Interviewer: The target is a putative transcriptional regulator from Corynebacterium, possibly just one domain of it, and the binder is a nanobody.

Target sequence: MRNGDQQTTTRTTPTKRPSKPALLSDPQKLIETANLFKALDSSIRLHIIELLAQRDHFVYELVETLGSSQPLISQHLRVLRKASIVDCQRNGRLITYSLCCRDILKVINLAAVTCKKAKPN

Starting nanobody, numbered straight along the chain like the target: QVQLVETGGGSVQAGDSLTLSCAASERNVKILSIGWYRQVPGKEREPVAALASRNGITNYADSVEGRFTISRDNAKNTMYLRMSSLKPEDTAVYYCAALVRLSGGRVETYWGQGTQVTVSS

Predicted complex (target, then binder):
């Protein structure tokens, strides 16, 4: 099996300090990482993240774009907020959501590339 | 392609009223959201008023609620912001924005170029 991330070497500089794998050395981090993936286990939540990557959105904009009910969208936003992926700001009755963890996009994009060969549509 | 043109800005005295207009191009597009934003130099653009296209519900920032009214004339494809009881703190560049669903399903925001409002005390 080829793992390019660890085997990409074009330099002769040795690295002599192996470190413990972060997940294996910290059971709390295993749990937190699993919960992060649970938050991403929804096509609607992935779509919300992509929309928020473009700019902040009002809740009703997410409702209109996704074609779901407001209670369902609000529930998805709560899941993302509890996972620290999004945050909300309130200015009067204007409630906007923003992507507060932009690194999540790297996780999502890698997952999309890693899992399947491309299908022409 | 949607083009948005703001008019109606200018210089006024505190306590005066001013109405901004935002005309959308005549293209047949599905507008999901229309809103007004403002920006003071050196600060982030902030939402002021929003009008949801589906149900006509309006929402306002606390700083303008009771003084500003957003409305839409569907026959003219034009959105308005009536600003009453203007304060020096309302001085900013005002932008209209539309969230539009394009053919193929993508959703994009179109911005006007902005119109200056200056309120002298």
């Amino acid at each position: 099996m080829r793992n390019g991330d660890q085997q990409t070497t074009t330099r002769t500089t040795p690295t002599k300090r192996p470190s413990k794998p972060a997940l294996l050395s910290d059971p709390q981090k295993l749990i937190e990482t699993a919960n992060l993936f649970k938050a991403l286990d929804s096509s609607i939540r992935l779509h919300i993240i992509e929309l928020l990557a473009q700019r902040d959105h009002f809740v009703y904009e997410l409702v209109e774009t996704l074609g779901s009910s407001q209670p369902l969208i609000s529930q998805h936003l709560r899941v993302l907020r509890k996972a620290s992926i999004v945050d909300c700001q309130r200015n009067g009755r204007l409630i906007t959501y923003s992507l507060c963890c932009r690194d999540i996009l790297k996780v999502i994009n890698l997952a999309a590339v890693t899992c399947k060969k491309a299908k022409p549509n | 392609q949607v083009q948005l043109v703001e008019t109606g800005g200018g210089s006024v005295q505190a306590g005066d009223s001013l109405t901004l207009s935002c005309a959308a191009s005549e293209r047949n597009v599905k507008i999901l959201s229309i809103g007004w934003y403002r920006q003071v130099p050196g600060k982030e653009r902030e939402p002021v008023a929003a009008l949801a296209s589906r149900n006509g519900i309006t929402n306002y920032a606390d700083s303008v609620e009771g003084r500003f009214t957003i409305s839409r004339d569907n026959a003219k494809n034009t959105m308005y912001l009536r600003m009453s009881s203007l304060k020096p703190e309302d001085t900013a560049v005002y932008y209209c924005a539309a969230l539009v669903r394009l053919s193929g399903g993508r959703v994009e925001t179109y911005w006007g170029q902005g119109t200056q409002v200056t309120v002298s005390s």

Every structure and every outcome we discuss is a structure model's prediction; no assay has measured any of it. The first substitution is L32→K. Would you be able to tell me whether it damages the interface between this binder and the target?

Designer: L32 sits in CDR1 and packs against the target's E64. Yes, binding likely suffers, so the starting design remains the current lead. The model finds no placement it trusts for K32. Lysine's charge could in principle suit E64, so the ranking hints that this spot prefers a greasy side chain.

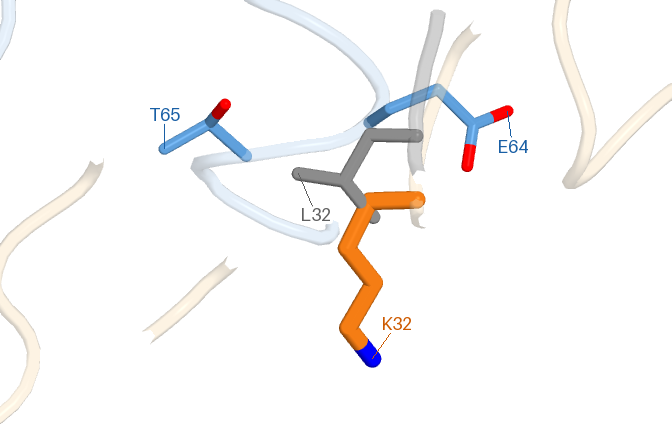
The L32→K substitution, with the old side chain in gray, the new one in orange and target residues E64 and T65 in blue. These views use one predicted model apiece and draw its polar contacts as dashes; only those that persist from model to model count as bonds in the text.

Interviewer: Next is T109→I, in CDR3. Which direction does predicted binding move?

Designer: In the lead, T109 hydrogen-bonds to the target's R55 and packs against it. The predicted direction is downward, and the threonine stays. I109 has no reliable modelled position. The likely reason is polarity: isoleucine's side chain cannot hydrogen-bond to R55.

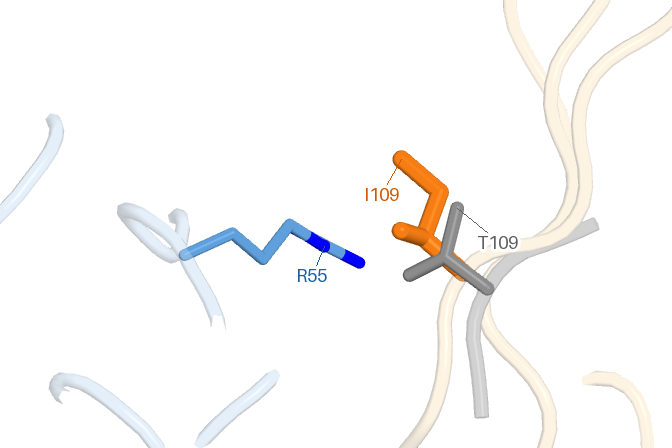
The T109→I substitution laid onto the earlier design's pose, with target residue R55.

Interviewer: Back to CDR1, with L32→I. Does this mutant lose or gain affinity relative to the current lead?

Designer: The residue being replaced is the same L32 that rests on the target's E64. The mutant is predicted to gain affinity, and it becomes the current lead. I32 also packs on E64, so the listed contacts don't explain the improvement. What they do show is that a greasy residue of the same size, branched differently, keeps the contact.

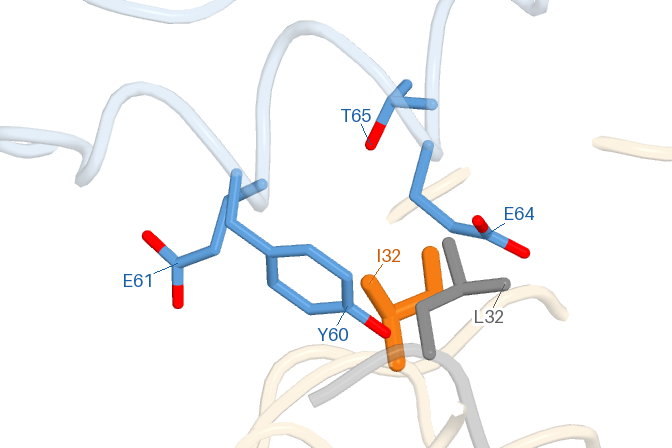
The L32→I substitution, with target residues Y60, E61, E64 and T65.

Interviewer: Now A52→N, in CDR2. Is it expected to be affinity-enhancing or affinity-reducing?

Designer: A52 is a small residue lying against the target's Y60. The substitution is expected to be reducing, and by a large margin, so A52 stays. The model offers no dependable pose for N52. Asparagine is bulkier and more polar than alanine, which may be hard to fit here in this version of the binder.

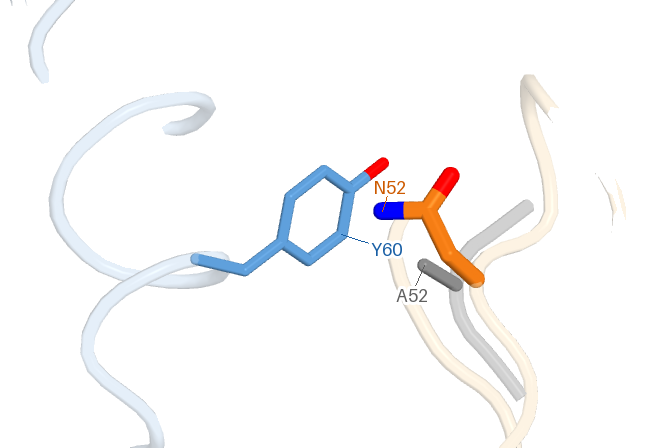
The A52→N substitution laid onto the earlier design's pose, with target residue Y60.

Interviewer: Two substitutions arrive together: S53→T in CDR2 and G105→L in CDR3. Stronger binder, weaker binder, or no change?

Designer: Neither S53 nor G105 has a steady contact with the target. The prediction is a stronger binder, by a wide margin, and both substitutions are carried forward. L105 now packs on the target's H47 and L66, and the binder's R101 packs on T65. T53 still has no steady contact. Leucine gives glycine's bare position a greasy surface, a plausible source of the gain, but the pair is not separated here.

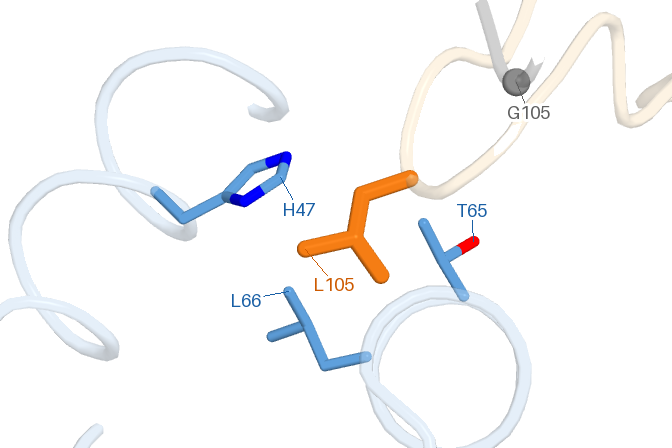
The G105→L substitution, with the old binder laid onto the new pose and target residues H47, T65 and L66.

Interviewer: A52→N returns, this time joined by I57→E, also in CDR2. Is the mutant a gain or a loss for binding, in your view?

Designer: A52 still packs on the target's Y60, while I57 makes no steady contact. It is seemingly a gain in predicted binding, and the pair joins the current lead. N52 now packs on Y60 and E64 and hydrogen-bonds to E64, a fitting role for a polar side chain. E57 touches nothing steadily. N52 fails in the earlier background, so its success may depend on E57, on the changes at 53 and 105, or on both.

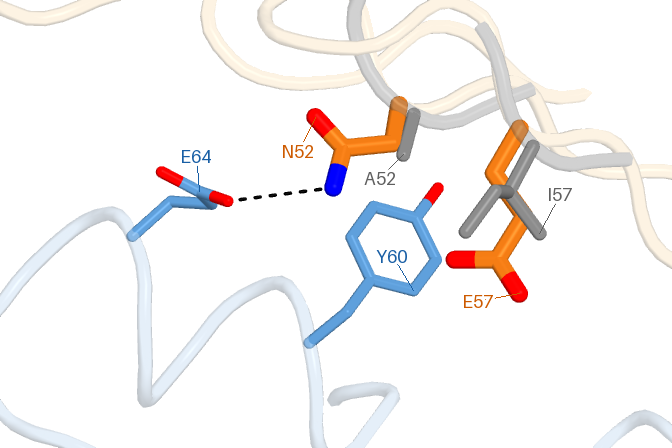
The A52→N/I57→E mutant, with target residues Y60 and E64.

Interviewer: T109→E puts a negative charge at the end of CDR3. Does it damage the interface?

Designer: T109 is still the hydrogen-bonding neighbor of the target's R55. Yes, predicted binding suffers badly, and the lead is unchanged. An acid beside an arginine sounds attractive, yet the model gives E109 no pose worth trusting. The contacts don't say why; opposite charge alone is evidently not enough in this prediction.

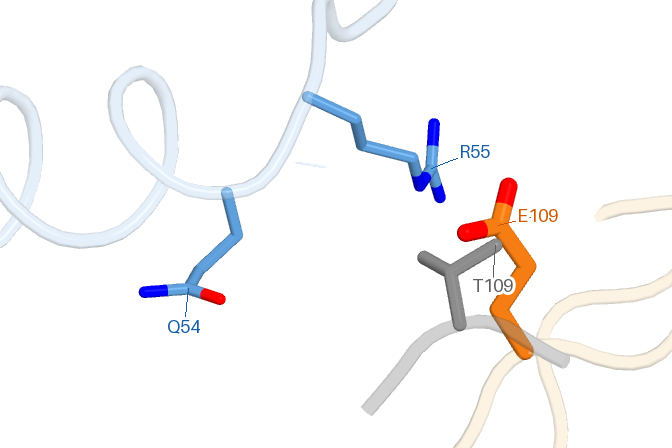
The T109→E substitution, with target residues Q54 and R55.

Interviewer: Another pair: I32→R in CDR1 and E108→T in CDR3. Which way does predicted binding go?

Designer: I32 packs on the target's E64, and E108 only grazes Q54. The answer is downward, so neither substitution is kept. R32 has just a light touch on Y60 and E64, and T108 grazes Q54 much as E108 does. Elsewhere, N52 loses its hydrogen bond to E64 and T109 no longer packs on R55. The arginine may compete with N52 and R54 for the same acid, though the pair leaves the blame unassigned.

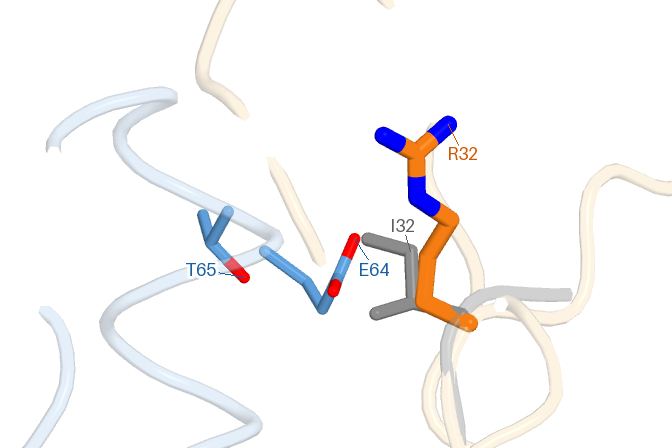
The I32→R substitution from the I32→R/E108→T mutant, with target residues E64 and T65.

Interviewer: What about I32→D/T109→I? Does that variant lose or gain affinity against the current lead?

Designer: I32 rests on the target's E64, and T109 bonds to R55. The mutant is predicted to lose affinity, and heavily, so it is dropped. Neither new residue has a believable modelled position. Aspartate would bring a negative charge near the negative E64, and isoleucine again gives up the hydrogen bond to R55. Either could contribute; the pair cannot say how much.

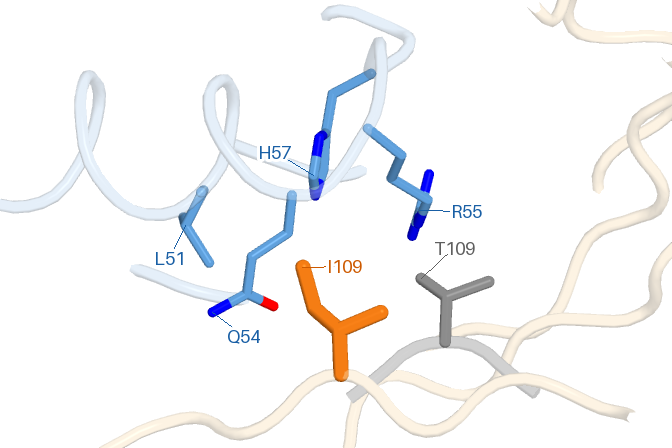
The T109→I substitution from the I32→D/T109→I mutant, with target residues L51, Q54, R55 and H57.

Interviewer: L51→N changes the binder's own L51, in CDR2. Enhancing or reducing?

Designer: That leucine's backbone hydrogen-bonds to the target's Y60. The substitution is expected to be reducing, and L51 stays. N51 is left with only a glancing contact with Y60, and the losses spread: N52 drops its hydrogen bond to E64, and T109 its packing on R55. Swapping a greasy side chain for a polar one may unsettle the loop that presents these residues.

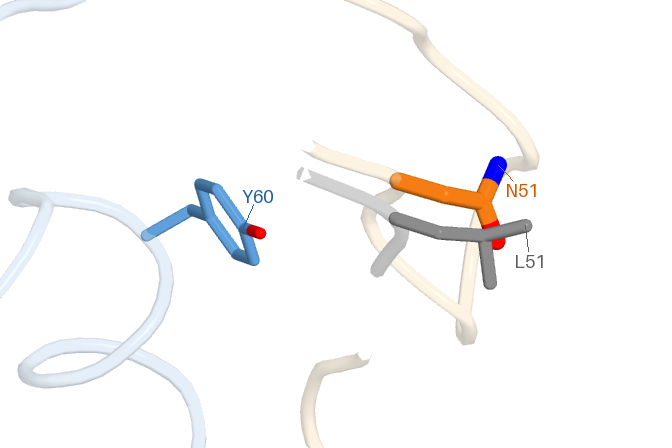
The L51→N substitution in the binder, with target residue Y60.

Interviewer: Then R54→H in CDR2 with R101→P in CDR3. Which bin: stronger, weaker, or no change?

Designer: R54 packs on the target's E64 and forms a salt bridge with it. R101's side chain hydrogen-bonds to the backbone of E64 and T65, and also packs on T65. The prediction is a much weaker binder, and both arginines stay. H54 still packs on E64 but without the salt bridge, and P101 has no steady contact. N52 loses its bond to E64, Y37 its packing on F58 and V107 its packing on T65. New packing from I32 onto T65 and from L99 onto R55 doesn't make up for this. Losing two long, charged side chains is a reasonable explanation, but their shares can't be split.

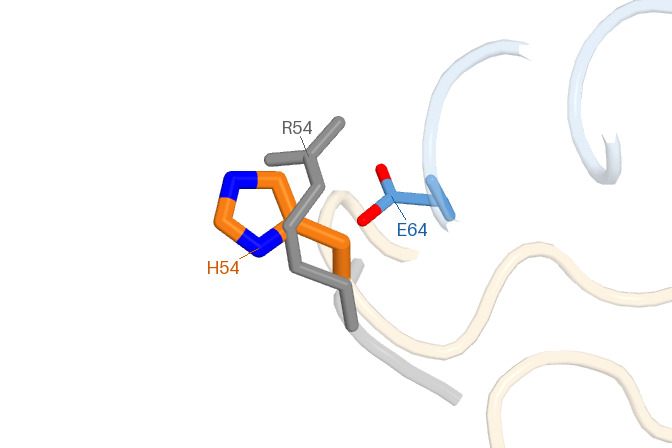
The R54→H substitution from the R54→H/R101→P mutant, with target residue E64.

Interviewer: L105→P alters the leucine introduced earlier in CDR3. Is it a gain or a loss?

Designer: In the current lead, L105 packs on the target's L66. It is seemingly a loss in predicted binding, and a large one, so the leucine stays. P105 merely brushes T65, R101 stops packing on T65, and N52 loses its hydrogen bond to E64. Proline is rigid, so it may disturb the loop as well as remove the leucine's greasy contact.

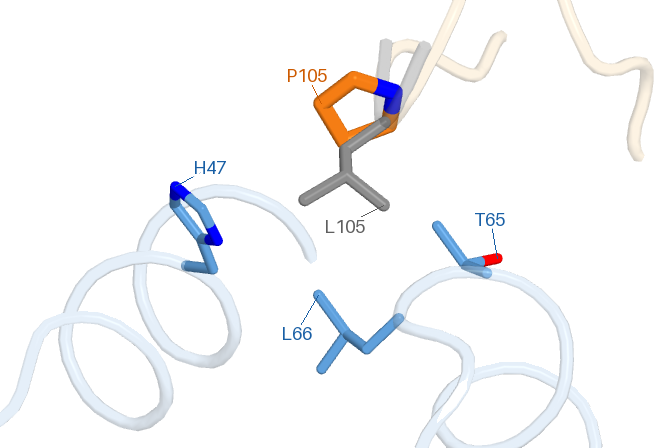
The L105→P substitution, with target residues H47, T65 and L66.

Interviewer: At the far end of CDR2 comes N59→F. Does it damage the interface?

Designer: N59 packs on the target's R93 and L94. No, it likely benefits binding, and F59 enters the current lead. The phenylalanine keeps both contacts and adds Y60. Nearby, E57 now forms a salt bridge with R93, and T58's backbone hydrogen-bonds to R93; D62 gives up its packing on G92. A large aromatic ring offers more surface than asparagine, which probably helps.

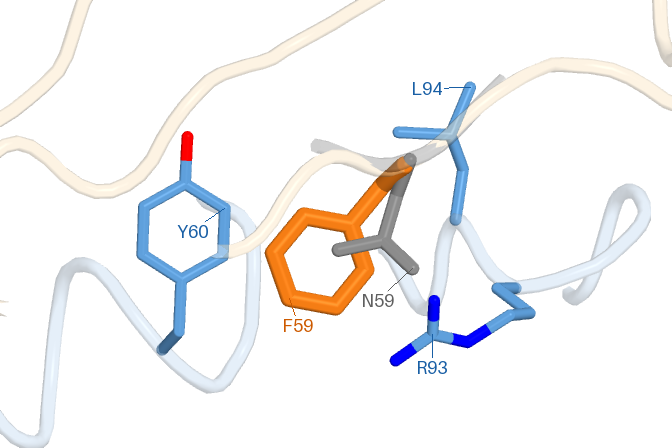
The N59→F substitution, with target residues Y60, R93 and L94.

Interviewer: F59→Y/L105→A trims one residue and adds a hydroxyl to another. Which direction does binding move?

Designer: F59 packs on the target's Y60, R93 and L94, and L105 packs on L66. Nowhere, by the prediction; it stays about flat, and the lead is kept as it is. Y59 holds all three of the phenylalanine's contacts. A105 only skims L51, T65 and L66, and R101 loses its packing on T65. Another aromatic ring seems to serve at 59, though a small effect there could be masking one at 105.

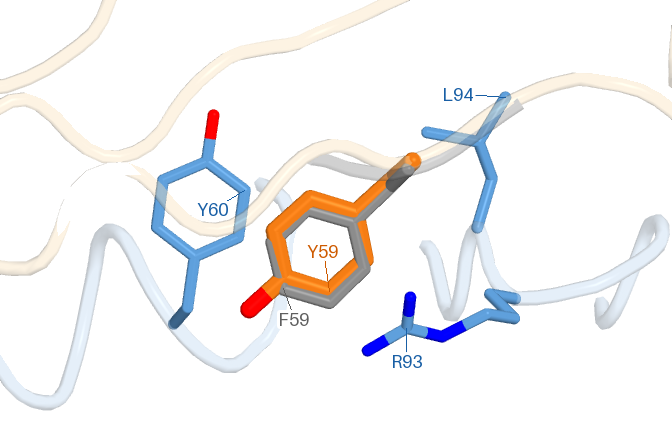
The F59→Y substitution from the F59→Y/L105→A mutant, with target residues Y60, R93 and L94.

Interviewer: And L99→I, in CDR3: a loss or a gain in affinity relative to the current lead?

Designer: L99 packs on the target's E61. The mutant is predicted to lose affinity, by a large margin, so L99 stays. Yet I99 packs on both R55 and E61, I32 gains packing on T65, and Y37 gains a hydrogen bond to R55. The contacts don't explain this result.

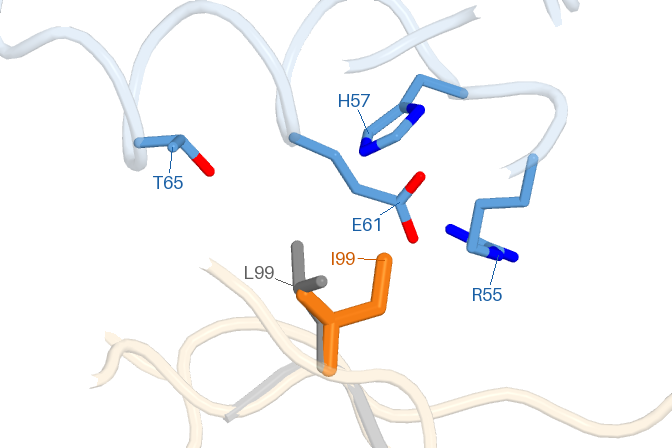
The L99→I substitution, with target residues R55, H57, E61 and T65.

Interviewer: Which design stands as the overall best, then?

Designer: The N59→F mutant, which also carries L32→I, A52→N, S53→T, I57→E and G105→L. It is predicted to bind far better than the starting design.

Final nanobody: QVQLVETGGGSVQAGDSLTLSCAASERNVKIISIGWYRQVPGKEREPVAALNTRNGETFYADSVEGRFTISRDNAKNTMYLRMSSLKPEDTAVYYCAALVRLSGLRVETYWGQGTQVTVSS

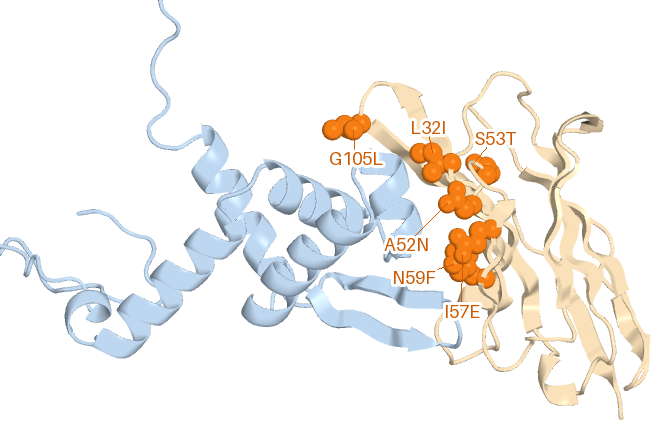
The whole final complex, with the target in pale blue, the binder in pale orange and the side chains that differ from the start as orange spheres.

Interviewer: What does this target want from a binder?

Designer: The predictions favor meeting the acidic helix around the target's E64 with a mix of chemistries. Position 32 favors a greasy residue, isoleucine over leucine, while the mutants with lysine, arginine or aspartate there all rank lower. Arginine at 54 supplies the salt bridge to E64, and arginine at 101 grips the backbone beside it; replacing both is costly, though neither is tested alone. Asparagine at 52 is favored only in the later background, alongside E57.

Around R93 and L94, the predictions favor an aromatic residue at 59, with E57 close enough to pair with R93. At R55, they favor threonine at 109 over isoleucine or glutamate. Leucine is preferred at 51 over asparagine and at 99 over isoleucine.

Position 105 is less settled. Leucine arrives in a much improved pair and proline is strongly disfavored, but alanine, tested together with Y59, comes out level. S33, Y37, P47, A50, D62 and V107 also touch the target in the final model, but none is varied, so their importance remains open. What the predictions advise against is a charge at 32, proline at 105, and trusting a contact count alone: I99 shows that added contacts can accompany a much worse prediction.